The target was a carboxymuconolactone decarboxylase family protein from Miltoncostaea.

Target sequence: MTTTPSGDARLDRGRELAEQHLGEGVIERWRGVSPALEELTSAFGFADLWGRPGLSRRDRSIVAMAITATLRAEPQLGWHVRGALGAGVTPDEVREVLIAVSGLAGFPAAWTALEVAEPILAEHAAGSADGGGDAG

Starting minibinder sequence: MTSQEKLTEALKRAWRLAGFGDGDDEAADIAASSFAQAVIARIQRDIDDGDEESAERFLDLYNALLEENGFEPVTLDEIRALRN

Predicted starting complex, target first:
Amino acid sequence: MTTTPSGDARLDRGRELAEQHLGEGVIERWRGVSPALEELTSAFGFADLWGRPGLSRRDRSIVAMAITATLRAEPQLGWHVRGALGAGVTPDEVREVLIAVSGLAGFPAAWTALEVAEPILAEHAAGSADGGGDAG
Amino acid sequence: MTSQEKLTEALKRAWRLAGFGDGDDEAADIAASSFAQAVIARIQRDIDDGDEESAERFLDLYNALLEENGFEPVTLDEIRALRN
């Protein structure tokens, strides 16, 4: 268990949303850099912003992939691709988002983004086909 | 530097260290300044709503981040003064 209840409901909800989207270990990783950044990101960035009901988790994941691909934030793109798959975005839809980046932000950013995403998409597809096996 | 500019710089530095990009281009500045503005607006709304506990909590987190990055902390009165 990478998240321990803090007694602060907003922070706890934010941490839960962050791990749901970005994976186990993200809170520990952020705290290793800056506990204040982690708590601000969790309590505000996730609980108050990411958790807003106006866009679905799926749609927010699409926005996040497009932004991180455009900015060439490769580690963050990888996390958002995984989160998008967990929110019900399909591998084909992920590819469509990253292809759209080529027309709006330039081909090199889109190519790099696809190179980041494709191993993750292959892992997801193999897991779905094998019932959880990691076939590469 | 204004209080908002300090918060923007602190966010950029911390995000870079946490792996949220390279941290020194126009895109990073826009992302950090937008997030800083949103946090400030949240604190101001909490003050206006009389939710001092929430306002102080977010201010404490923001000040911890500023201090980790070598900036002097800000007060609730300074945040009030930034009203937009």

All structures and binding outcomes reported here were computed, not measured.

## Mutant 1

Binder phenylalanine 35 was changed to leucine and leucine 61 to glutamine. Phe35, in helix 2, had packed against target Leu40, Phe44 and Gly45, and Leu61, in helix 3, against target Glu39 and Leu40. The change severely hurt predicted binding, and the starting design remained the parent. The mutant could not be placed reliably on the target. Shrinking one hydrophobic side chain and making another polar probably undermined the interface core, although the two effects were not separated.

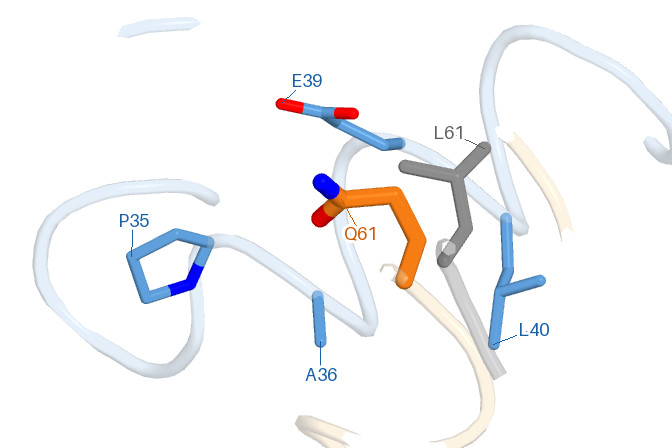
Leucine 61 to glutamine, with the old side chain in gray, the new one in orange, and target Pro35, Ala36, Glu39 and Leu40 in blue. Here and below, any dashes link polar atoms that lie close in one sampled model; only those that persist from model to model count as bonds in the text.

## Mutant 2

Binder helix 3 received two swaps, arginine 57 to phenylalanine and phenylalanine 58 to tyrosine. Arg57 had formed a salt bridge with target Asp8 but lay near the similarly charged Arg10, while Phe58 had contacted target Arg10, Ala43 and Phe44. This mutant was expected to bind more avidly than the parent, and replaced it. Phe57 rested against target Gly7, Arg10 and Ala43, and Tyr58 added hydrogen bonds to target Arg10, Asp48 and the Ala43 backbone. Relief of charge repulsion, the new hydroxyl, or both may have contributed.

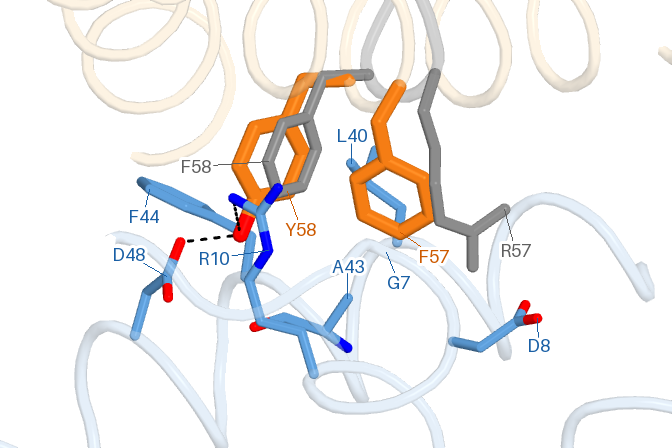
Arginine 57 to phenylalanine and phenylalanine 58 to tyrosine, with target residues including Asp8, Arg10, Ala43 and Asp48.

## Mutant 3

Alanine 31, in binder helix 2, had no consistent target contact and was changed to leucine. Following this swap, the target was predicted to be bound better than by the parent, and Leu31 was carried forward. The longer side chain reached target Leu71 and Gln76, probably burying surface that a methyl group could not cover.

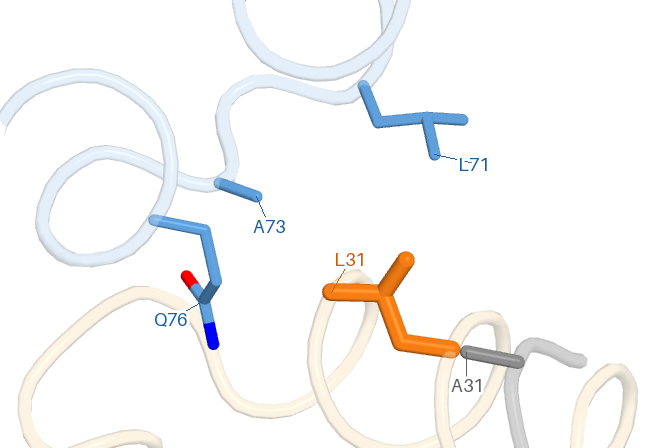
Alanine 31 to leucine, with target Leu71, Ala73 and Gln76.

## Mutant 4

Tryptophan 15, in binder helix 1, lay against target Leu37 and was changed to tyrosine. In this mutant the modelled interaction was weakened, and the parent was kept. Tyr15 still met Leu37, but contacts shifted elsewhere, with binder Ala18 losing target Val33, for example. The smaller ring may have seated the helix less well.

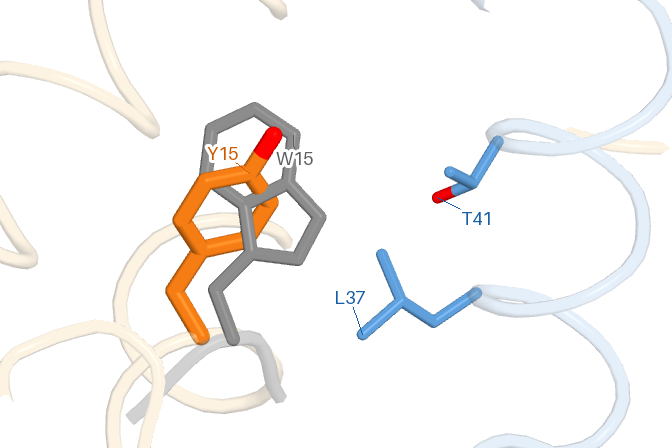
Tryptophan 15 to tyrosine, with target Leu37 and Thr41.

## Mutant 5

Alanine 27, in binder helix 2, touched target Ala73 and was changed to valine. Set against the parent, the mutant was an equivalent binder in the prediction and was not adopted. Val27 touched target Arg72 as well, but the extra contact with this loop apparently added little.

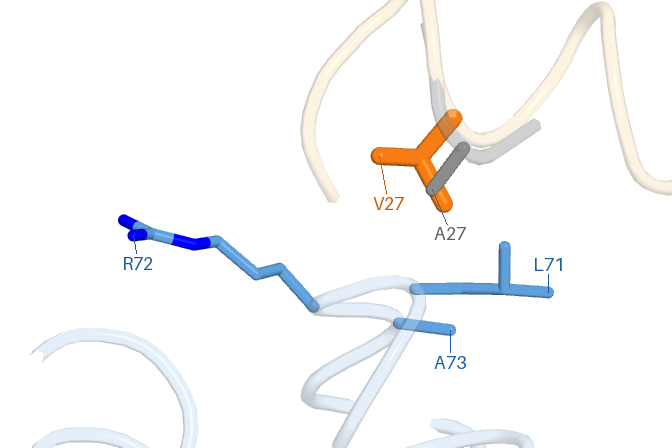
Alanine 27 to valine, with target Leu71, Arg72 and Ala73.

## Mutant 6

Glycine 23 to glutamate was tried at a binder loop position that only grazed target Pro75. Binding held steady, per the model, and the parent stayed. Glu23 found no lasting partner on the target, which probably explained the tolerance, although binder Trp15 and Ala18 lost their contacts with target Leu37 and Val33.

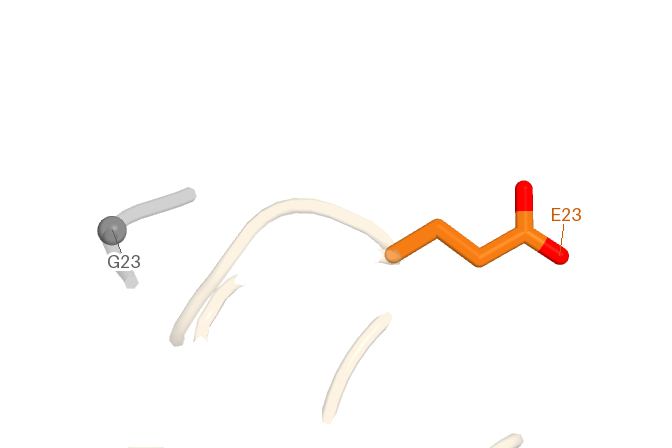
Glycine 23 to glutamate, with the old binder superimposed on the new pose and no target residue near enough to draw.

## Mutant 7

Binder alanine 27, which contacted target Ala73, was changed to arginine. The swap badly hurt computed binding and was discarded. Arg27 lay against target Leu71 and Arg72, and binder Phe20 lost its backbone hydrogen bond to target Gln76. Since valine had been tolerated here, repulsion from Arg72 was a likely cause, perhaps compounded by arginine's length.

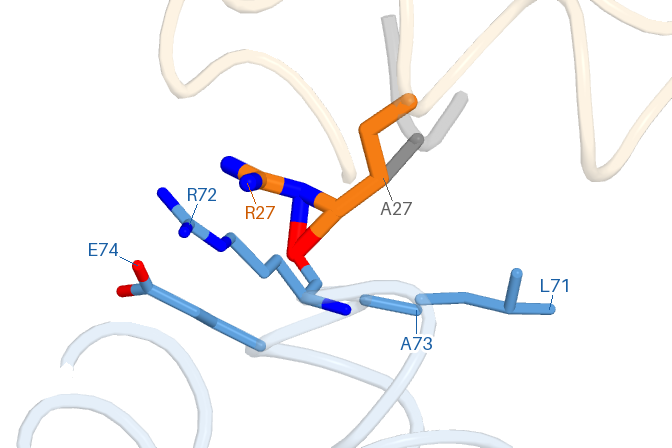
Alanine 27 to arginine, with target Leu71, Arg72, Ala73 and Glu74.

## Mutant 8

Aspartate 22 to glycine, in a binder loop, was combined with tyrosine 62 to threonine, in helix 3. The old residues had only brushed target Pro75 and Leu40, respectively. The mutant was predicted to bind more avidly than the parent, and both swaps were retained. Gly22 remained marginal and Thr62 made no persistent contact, while binder Tyr58 gained target Leu40 and binder Leu65 lost target Ala36. These small shifts did not explain the gain or assign it to either swap.

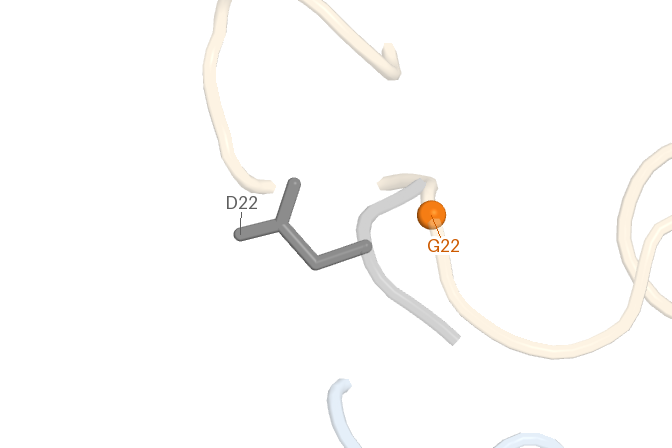
Aspartate 22 to glycine, with no target residue close enough to show.

## Mutant 9

Tryptophan 15 to tyrosine was repeated in the new parent, where binder Trp15 both contacted target Leu37 and hydrogen-bonded to Thr41. Following the swap, the target was expected to be bound worse than by the parent, which was kept. Tyr15 preserved the Leu37 contact but not the hydrogen bond. Because tyrosine had also been unfavorable in a parent without that bond, the size and shape of the indole ring probably mattered too.

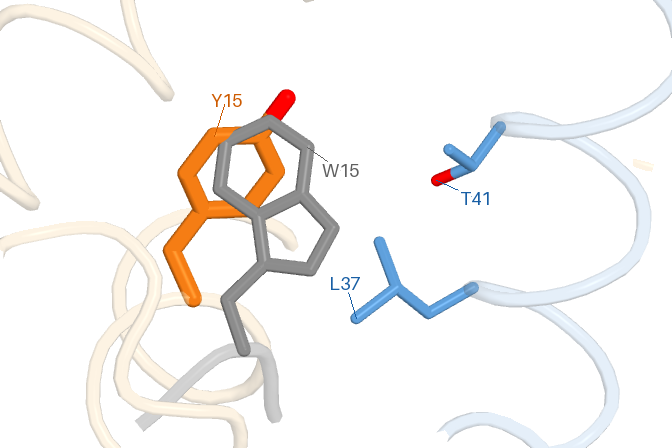
Tryptophan 15 to tyrosine, beside target Leu37 and Thr41.

## Mutant 10

Tryptophan 15 to tyrosine was paired with leucine 17 to arginine in binder helix 1. Trp15 had engaged target Leu37 and Thr41, and Leu17 had rested on target Val33. In this mutant the predicted interaction was weakened, and neither swap was kept. Tyr15 again lacked the Thr41 bond, and Arg17 only skimmed target Val33 and Ser34. Losing tryptophan could have accounted for the decline, leaving the effect of arginine uncertain.

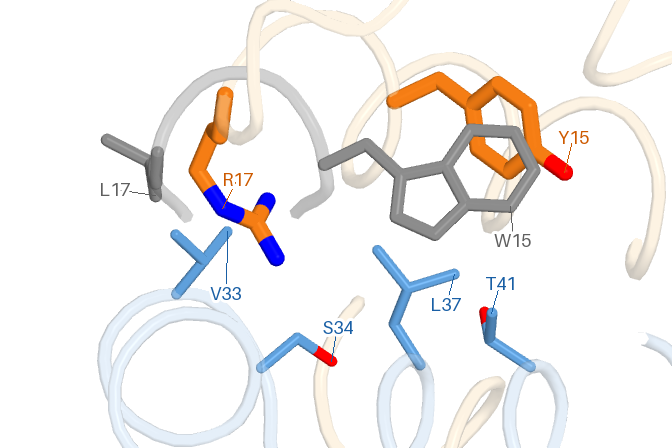
Tryptophan 15 to tyrosine and leucine 17 to arginine, with target Val33, Ser34, Leu37 and Thr41.

## Mutant 11

Binder tryptophan 15 was changed to phenylalanine and alanine 18 to tyrosine. Trp15 had contacted target Leu37 and Thr41, and Ala18, a turn along the helix, target Trp30 and Val33. Set against the parent, the mutant was a far weaker binder in the model and was dropped. Phe15 touched Leu37 but could not hydrogen-bond to Thr41. Tyr18 kept alanine's partners, while binder Phe20 lost target Trp30. Crowding at position 18 may have added to the cost of removing the indole.

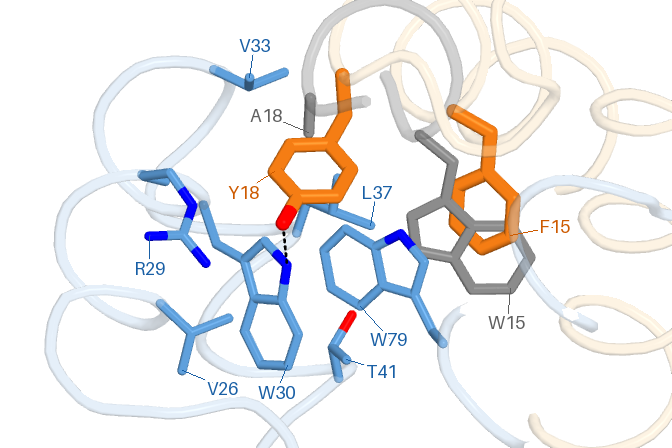
Tryptophan 15 to phenylalanine and alanine 18 to tyrosine, with target residues including Trp30, Val33, Leu37 and Thr41.

## Mutant 12

Alanine 64 to isoleucine and glutamate 68 to methionine were introduced in binder helix 3. Ala64 had scarcely reached target Ala36, whereas Glu68 had hydrogen-bonded to target Ser34. Binding dropped sharply, per the model, and the parent stood. Ile64 packed against Ala36 and Met68 against Ser34, but the Ser34 hydrogen bond disappeared, as did those from binder Trp15 and Phe20 to target Thr41 and Gln76. Added bulk or the lost polar anchor may have shifted the binder.

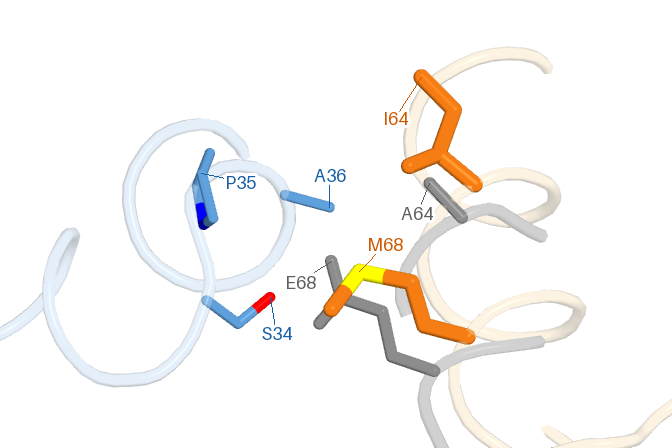
Alanine 64 to isoleucine and glutamate 68 to methionine, with target Ser34, Pro35 and Ala36.

## Mutant 13

Isoleucine 30, in binder helix 2, leaned on target Leu71 and was changed to threonine. The swap was neutral for predicted binding and was not carried forward. Thr30 maintained the contact, suggesting that a smaller branched side chain sufficed.

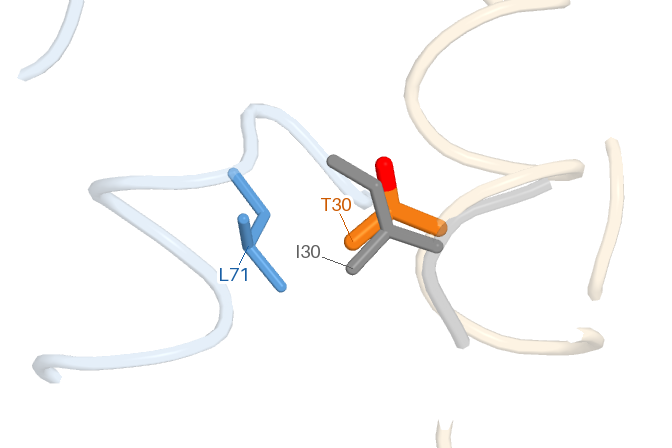
Isoleucine 30 to threonine, with target Leu71.

## Mutant 14

Aspartate 29, in binder helix 2, had no regular partner on the target and was changed to glutamate. The mutant was expected to bind about as avidly as the parent, which was retained. Glu29 also made no stable contact, so lengthening this acidic side chain probably mattered little.

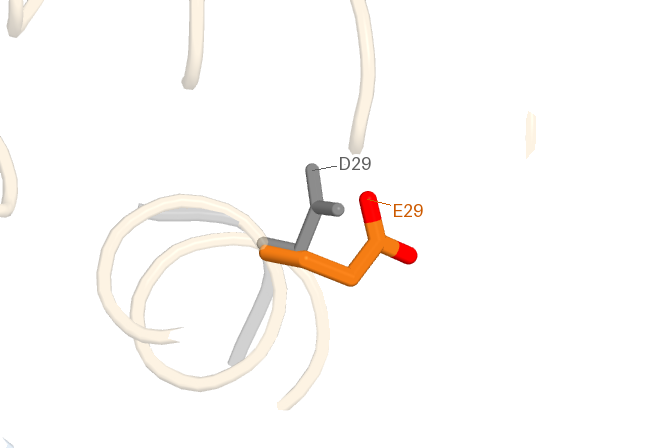
Aspartate 29 to glutamate, with no target residue near enough to appear.

## Mutant 15

Binder tryptophan 15 to tyrosine was combined with glutamate 53 to histidine. Trp15 had engaged target Leu37 and Thr41, while Glu53, in helix 3, had only glancing contact with target Ser6. Following these swaps, the target was predicted to be bound far worse than by the parent, and both were discarded. Tyr15 lacked the Thr41 bond, and His53 stayed peripheral. The contacts did not explain why the loss exceeded that with Tyr15 alone.

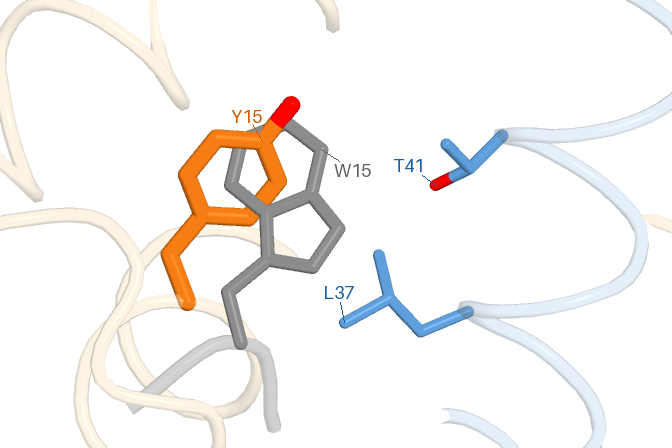
Tryptophan 15 to tyrosine, shown with target Leu37 and Thr41.

## Mutant 16

Binder phenylalanine 57 was returned to arginine and leucine 61 changed to alanine. Phe57 had covered target Gly7 and Ala43, and Leu61 target Glu39 and Leu40. In this mutant the computed interaction was weakened, and the parent was kept. Arg57 restored the salt bridge to target Asp8, and Ala61 touched target Ala36 and Leu40, but binder Ala38 and Val39 lost target Phe44 and Leu40, respectively. The new polar contacts apparently did not compensate for reduced hydrophobic packing.

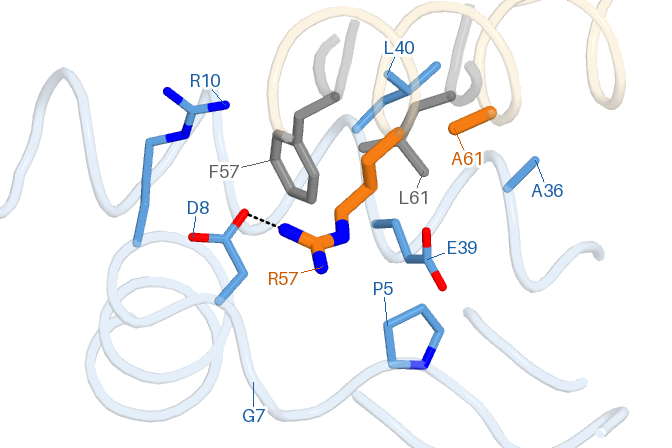
Phenylalanine 57 to arginine and leucine 61 to alanine, with target residues including Gly7, Asp8, Ala36, Glu39 and Leu40.

## Final design

Mutant 8 was the best design overall, with far better predicted binding than the start. It carried aspartate 22 to glycine, alanine 31 to leucine, arginine 57 to phenylalanine, phenylalanine 58 to tyrosine and tyrosine 62 to threonine.

Final sequence: MTSQEKLTEALKRAWRLAGFGGGDDEAADILASSFAQAVIARIQRDIDDGDEESAEFYLDLTNALLEENGFEPVTLDEIRALRN

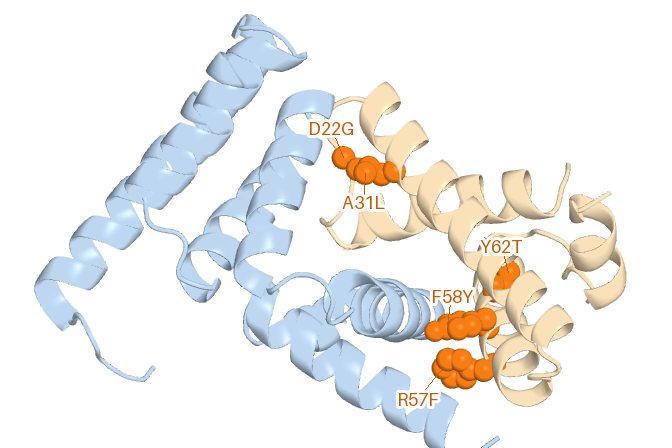
The whole final complex, with the target in pale blue, the binder in pale orange and side chains that differ from the start as orange spheres.

The predictions favored a hydrophobic core over target Leu40 and Phe44, supplied by binder Phe35, Ala38, Val39 and Leu61. Beside it they favored the aromatic pair Phe57 and Tyr58, with the tyrosine hydrogen-bonding to target Arg10 and Asp48. Single swaps supported tryptophan at binder position 15, against target Leu37 and Thr41, and leucine at 31, against target Leu71 and Gln76. Binder Gly22 and Thr62 were favored as a pair, for unclear reasons. Binder Phe20, against target Leu22, Trp30 and Trp79, and binder Arg42, salt-bridged to target Asp48, also formed part of the interface but were never varied.

The predictions disfavored a smaller ring at binder position 15 and arginine at 27, next to target Arg72. Less directly, paired swaps argued for keeping large hydrophobic side chains at binder positions 35 and 61, small ones at 18 and 64, and a hydrogen-bond partner for target Ser34 at binder position 68.